The target was an excisionase family DNA binding domain-containing protein from Thermus, possibly a single domain of it, with this sequence: MPGELLTTEEVAKRLKISVFFVRRKIREGALPAIKLGKEWRVREEDLDLFLARFSKSPLADTAKESQ

Its site combined exposed aromatic rings with basic side chains. The starting design was an 82-residue helical minibinder: MTLPEQARALIARNERLLPGTQFAGEAKFLTANARGVLGALRDAERAGEPPLSDAEKRQRERDLRRAIRQMRDLLRRWRAAQ

Structure prediction before any mutation:
């Protein structure tokens, strides 16, 4: 079985954000997704990589040391 | 203030105060989330012909209230860490 597939609603619920943000990021190509019928599915691994981009911002050099 | 006006003010405040702090990553994420909801509201107005159902309007409003609360809470956490 492939890795866990999440609906956009499950992604939004997990991250405590709006499904409209999730849908926008899929539409922009920033969050890879597979369309199954009428609904998008997001692999858990792709979600993890997407979230890492917010953690790896280069403006955070001093923030990394302060942790 | 309307909900969209409140959200825009909080986006501006988060983006002014939180870069370079330990909260910068979360601020970036939460302001992008709020912008997604504001965009969905604006897109519905431009699509004009088919109006949103009451349920669809309420969902966007709930998401916007939550986004506002998250950004306010982040500023409170930042202030407490000063």
């Amino acid at each position: 079985m492939p890795g866990e597939l999440l609906t956009t609603e499950e992604v939004a619920k997990r991250l405590k954000i709006s499904v409209f943000f999730v849908r926008r990021k899929i539409r922009e190509g920033a969050l890879p997704a597979i369309k199954l019928g009428k609904e998008w599915r997001v692999r858990e691994e792709d979600l993890d990589l997407f979230l890492a981009r917010f953690s790896k911002s280069p403006l955070a050099d001093t923030a990394k040391e302060s942790q | 203030m309307t909900l969209p006006e409140q959200a825009r003010a909080l986006i501006a405040r988060n983006e002014r105060l939180l870069p370079g702090t330990q909260f910068a990553g979360e601020a970036k994420f939460l302001t992008a989330n709020a912008r997604g909801v504001l965009g969905a509201l604006r897109d519905a107005e431009r699509a004009g012909e088919p109006p949103l159902s009451d349920a669809e309007k309420r969902q966007r409003e709930r998401d916007l209230r939550r986004a506002i609360r998250q950004m306010r809470d982040l500023l409170r956490r930042w202030r407490a860490a000063q």

On the target, the site comprised helical residues V19, F20, F21, R23, R24, R27 and F54, and loop residues K16, I17, S18, P58 and E65. All structures and outcomes were computed, not measured in an assay. Each trial made two substitutions in the baseline, the best design up to that point, and position numbers refer to the binder.

Trial 1 changed F to L at position 29 and V to A at position 37, both in helix 2. The phenylalanine had nestled among target L15, I17, F21, L51 and F54, and the valine had grazed target S18. Set against the baseline, predicted binding was far inferior. No reliable pose emerged, so neither loss of bulk could be singled out.

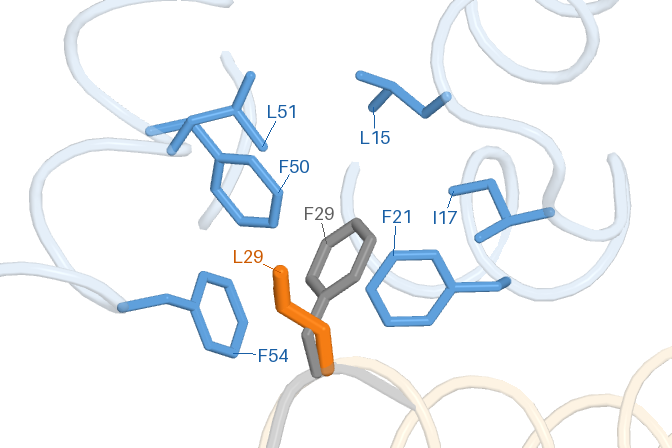
F (gray) to L (orange) at position 29, overlaid on the baseline pose, with target L15, I17, F21, L51 and F54 in blue. The close-ups each come from a single predicted structure, whose polar contacts are dashed; the text counts only contacts that most of the models share.

Trial 2 paired V to A at position 37 with Q to K at position 59, in helix 3, where glutamine had rested on target F20. Carrying both, the design was predicted to be a much weaker binder. Its placement was uncertain, leaving no contacts to explain why.

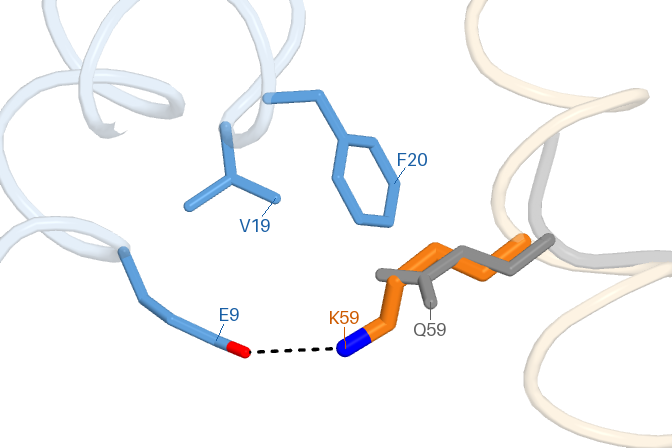
Q to K at position 59, with target E9, V19 and F20.

Trial 3 changed A to S at position 40, against target F20, and Q to R at position 70, which had hydrogen-bonded to the backbone of target K16. Placed in the baseline, these shifted modelled binding very unfavorably. No dependable complex formed, perhaps because a nonpolar contact or the hydrogen bond was disturbed.

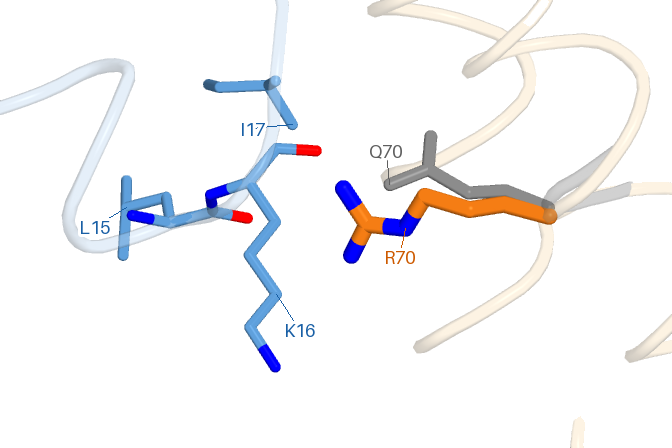
Q to R at position 70, overlaid beside target L15, K16 and I17.

Trial 4 changed D to S at position 63 and R to Y at position 66. These helix 3 residues had hydrogen-bonded to target S18 and the backbone of target K16, respectively. Computed binding fell far below the baseline's. The pose was unresolved, and the replacements may have lacked the geometry for those bonds.

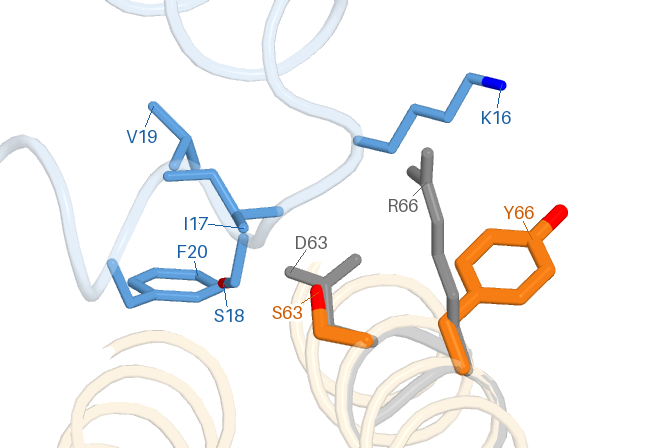
D to S at position 63 and R to Y at position 66, overlaid beside target K16 through F20.

Trial 5 combined F to Y at position 29, in the hydrophobic cluster, with D to L at position 63, the partner of target S18. The variant was expected to bind much more weakly than the baseline. It could not be placed reliably; a buried hydroxyl and leucine's inability to form a side-chain hydrogen bond were both plausible costs.

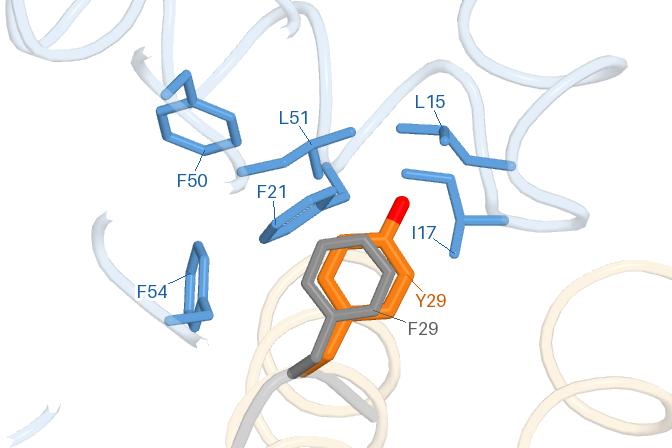
F to Y at position 29, overlaid among target L15, I17, F21, L51 and F54.

Trial 6 changed A to F at position 40 and R to M at position 60, where both original residues had contacted target F20. The pair moved predicted binding unfavorably from the baseline. Both replacements still met that ring, but the binder shifted, possibly to accommodate the bulky phenylalanine.

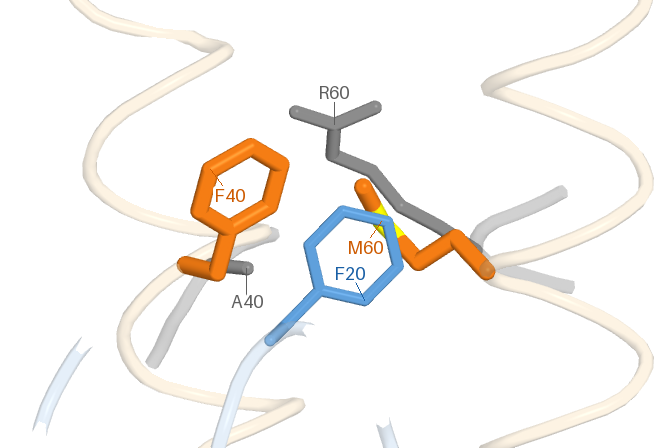
A to F at position 40 and R to M at position 60, with target F20.

Trial 7 changed Q to L at position 22, a loop site without steady target contact, and D to G at position 63, opposite target S18. Against the baseline, modelled binding was far inferior, with no settled pose. Every variant lacking this aspartate had fared badly, suggesting that its hydrogen bond mattered, although it was never replaced alone.

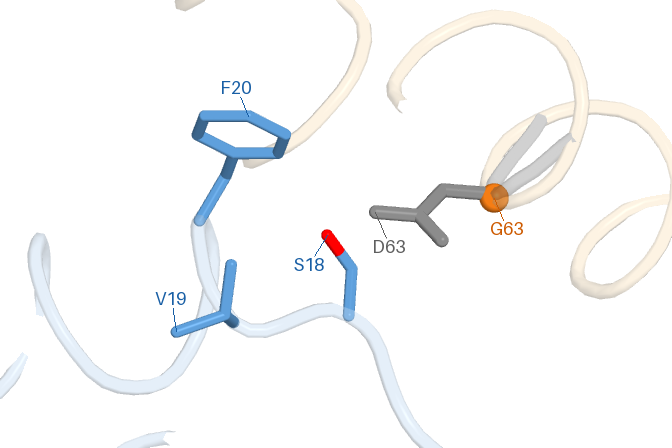
D to G at position 63, overlaid beside target S18, V19 and F20.

Trial 8 combined F to L at position 29, in the hydrophobic cluster, with A to S at position 32, where alanine had lain against target F21. The design was predicted to be a stronger binder and became the baseline. In a shifted pose, the leucine touched only target F21 and F54, while the serine retained target F21. These contacts did not explain the gain, but leucine was evidently tolerable, casting suspicion on the position 37 substitution in trial 1.

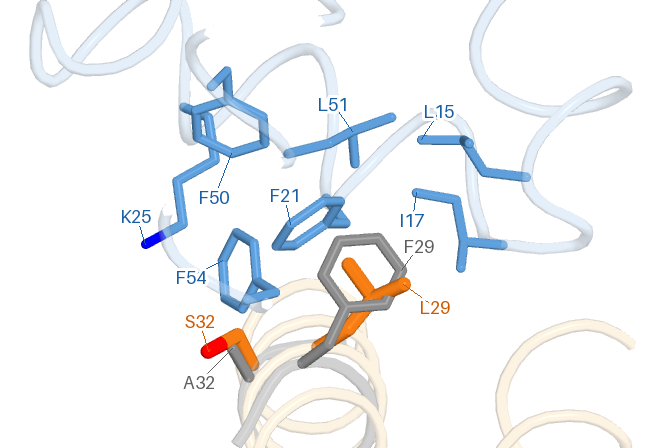
F to L at position 29 and A to S at position 32, with target I17, F21 and F54.

Trial 9 changed N to H at position 14, in helix 1 and without steady target contact, and V to A at position 37, which had brushed target S18. In the new baseline, these sharply worsened computed binding and left the pose uncertain. All three variants with this alanine had fared similarly, so the valine may have supported the binder's own packing.

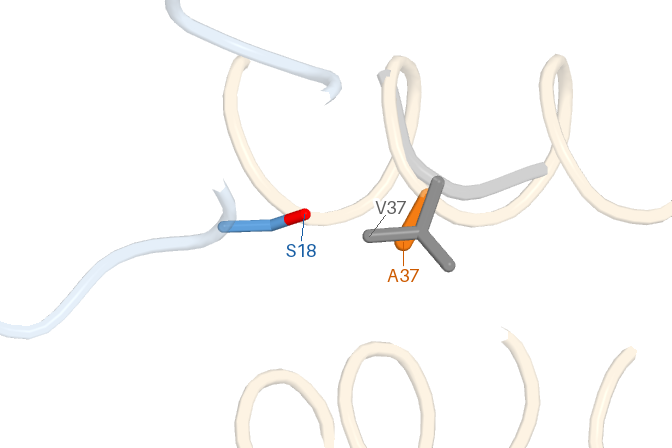
V to A at position 37, overlaid beside target S18.

Trial 10 changed S to R at position 32, against target F21, and G to L at position 39, which had just reached target R24. Predicted binding was far inferior to the baseline's. No convincing arrangement appeared, possibly because the larger side chains held helix 2 off the target.

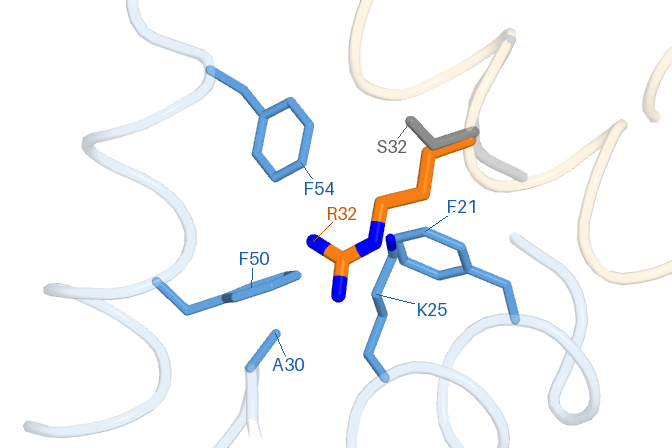
S to R at position 32, overlaid beside target F21, K25 and F54.

Trial 11 changed N to R at position 33 and A to L at position 40. The asparagine had contacted target I17 and F21 and hydrogen-bonded to the backbone of target S18; the alanine had met target F20. The variant was modelled as a much weaker binder than the baseline. It lacked a reliable pose, consistent with crowding or loss of that bond.

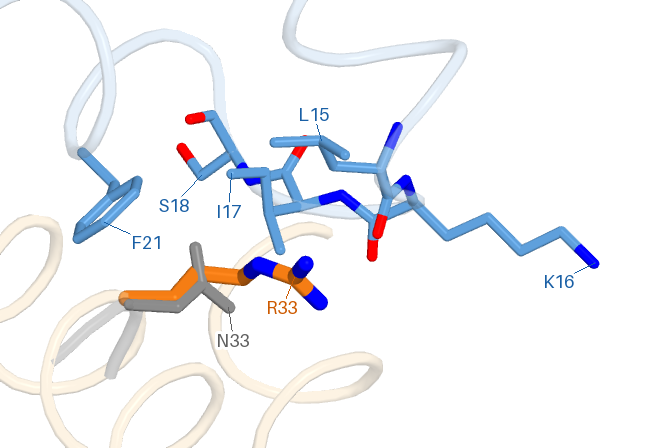
N to R at position 33, overlaid beside target I17, S18 and F21.

Trial 12 combined N to H at position 14 with L to G at position 41, in helix 2. Neither original residue had steadily contacted the target. Together they shifted predicted binding very favorably, and both entered the baseline. Neither replacement made steady contact either, but binder D43 and E49 gained salt bridges to target R24 and R27, respectively, and binder A47 settled against target R27. Altered internal packing may have brought the end of helix 2 toward these arginines, though neither substitution could be credited alone.

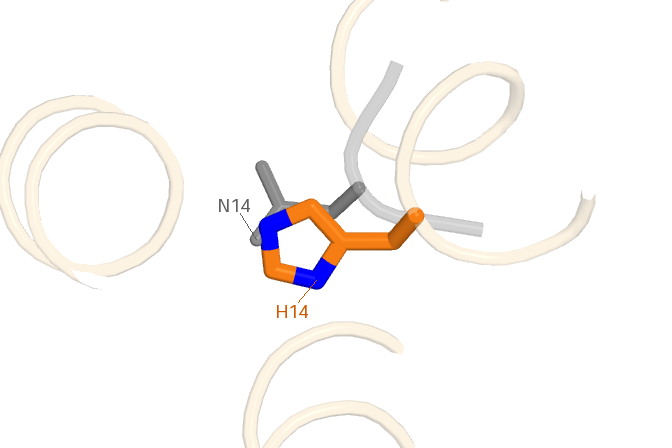
N to H at position 14, with no target residue close enough to draw.

Trial 13 changed G to V at position 25, which had skimmed target F54, and S to V at position 32, against target F21. Compared with the new baseline, computed binding was inferior. Binder V25 met target S55, V32 met target F21 and F54, and binder K28 gained contacts with target S57 and L59 and a hydrogen bond to the backbone of target F54. However, the pose shifted and binder A47 left target R27, which may have outweighed these additions.

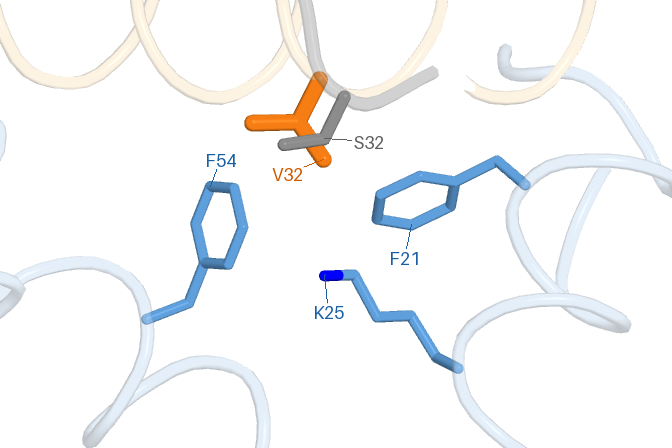
S to V at position 32, with target F21, K25 and F54.

Trial 14 changed T to W at position 21, a loop residue that had grazed target P58, and A to F at position 40, against target F20. The design was expected to bind far more weakly than the baseline. The tryptophan found no steady partner and the phenylalanine retained target F20, but the binder moved, separating its A47 and E56 from target R27 and R23. As in trial 6, bulk at position 40 was a plausible cause.

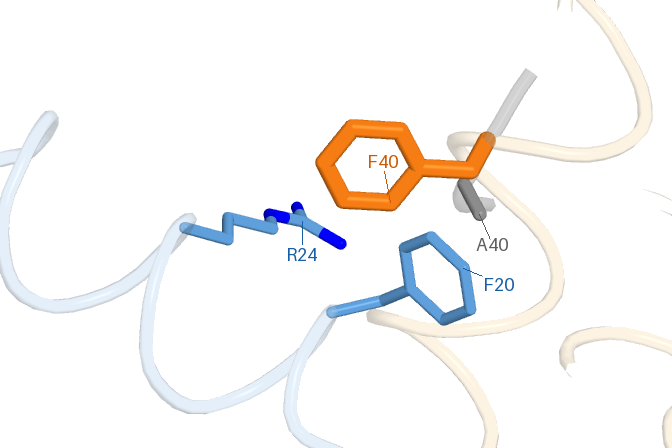
A to F at position 40, with target F20 and R24.

Trial 15 changed S to A at position 32, against target F21, and A to V at position 44, in glancing contact with target R27. These left modelled binding about where it was, and the baseline stood. Both positions kept their contacts, although binder A47 lost target R27. The serine hydroxyl therefore seemed dispensable.

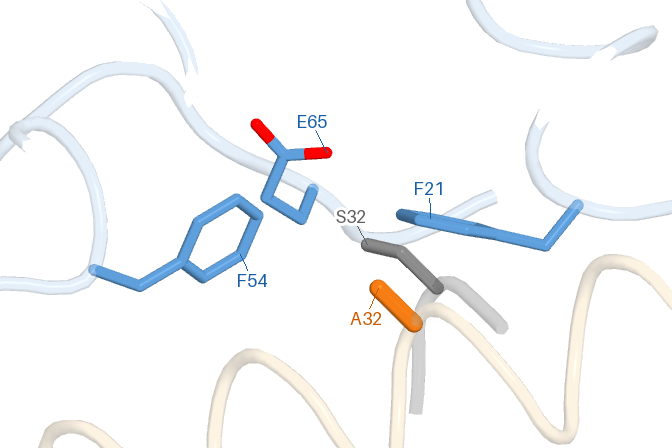
S to A at position 32, with target F21, F54 and E65.

Trial 16 changed G to V at position 36, which had lightly touched target F20, F21 and R24, and L to G at position 52, a loop residue brushing target F20. Predicted binding was inferior to the baseline's. The valine pressed against all three neighbors, while the new glycine had no steady contact. The pose shifted, and binder D43, A47 and E49 lost their arginine partners, perhaps because valine propped the helix away or the loop loosened.

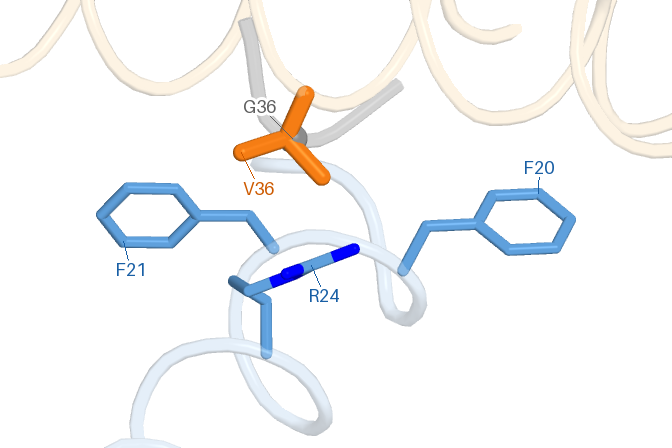
G to V at position 36, with target F20, F21 and R24.

Trial 17 changed K to E at position 28, which had contacted target F54 and E65, and E to D at position 56, which had formed a salt bridge with target R23. The variant was predicted to bind about as well as the baseline and was not retained. In a shifted pose, binder E28 kept target F54, while the shorter D56 only grazed target F20. The lost bridge was apparently minor or compensated.

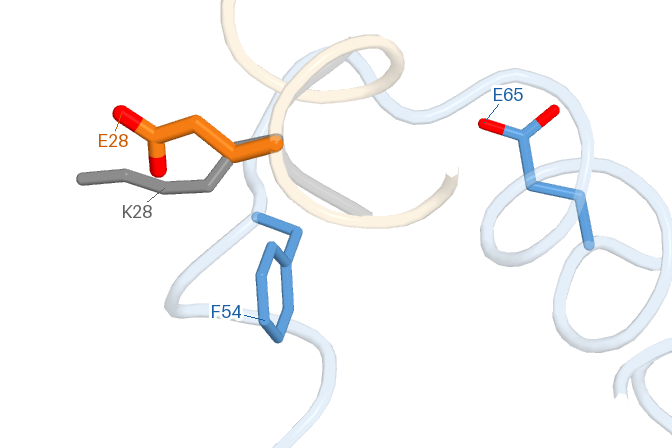
K to E at position 28, with target F54 and E65.

Trial 18 changed L to F at position 29, against target F21 and F54, and R to M at position 60, against target F20. These left computed binding essentially unchanged, and the baseline was kept. The pose shifted, phenylalanine regained target L15, I17 and L51, and methionine retained target F20. Either hydrophobic residue seemed adequate at position 29, although opposing effects could have cancelled.

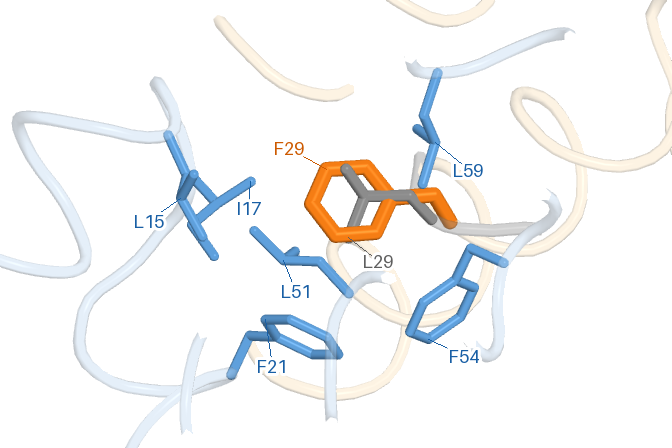
L to F at position 29, with target L15, I17, F21, L51 and F54.

The best design came from trial 12 and was predicted to bind far better than the start, with a confidently modelled interface. It carried N to H at position 14, F to L at position 29, A to S at position 32 and L to G at position 41: MTLPEQARALIARHERLLPGTQFAGEAKLLTSNARGVLGAGRDAERAGEPPLSDAEKRQRERDLRRAIRQMRDLLRRWRAAQ

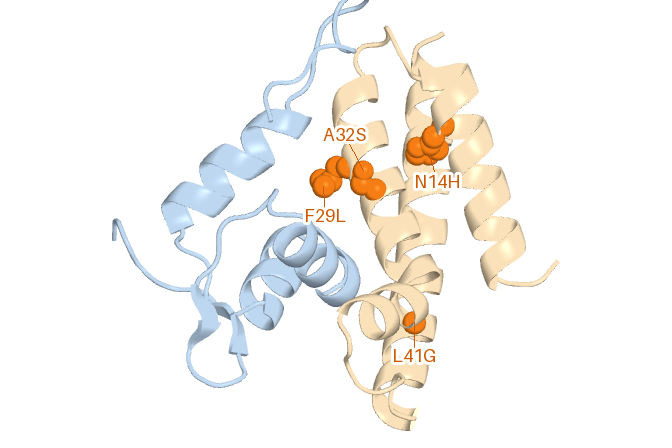
The final complex, with the target pale blue, the binder pale orange and side chains differing from the start as orange spheres.

Overall, the predictions favored a binder whose helices 2 and 3 fitted closely around target F20, F21 and F54, with leucine or phenylalanine at position 29, serine or alanine at 32, glycine at 36 and alanine at 40. Binder Q59 and R60 also covered target F20, while N33, D63, R66 and Q70 supplied hydrogen bonds to the target's K16 to S18 loop. The largest predicted gain accompanied acidic residues at positions 43 and 49 reaching target R24 and R27, in a design with histidine at 14 and glycine at 41. Although paired substitutions limited attribution, the predictions disfavored added bulk at positions 32, 36 and 40, alanine at 37, replacement of the residues bonded to that target loop, and extra local packing gained at the expense of the arginine contacts.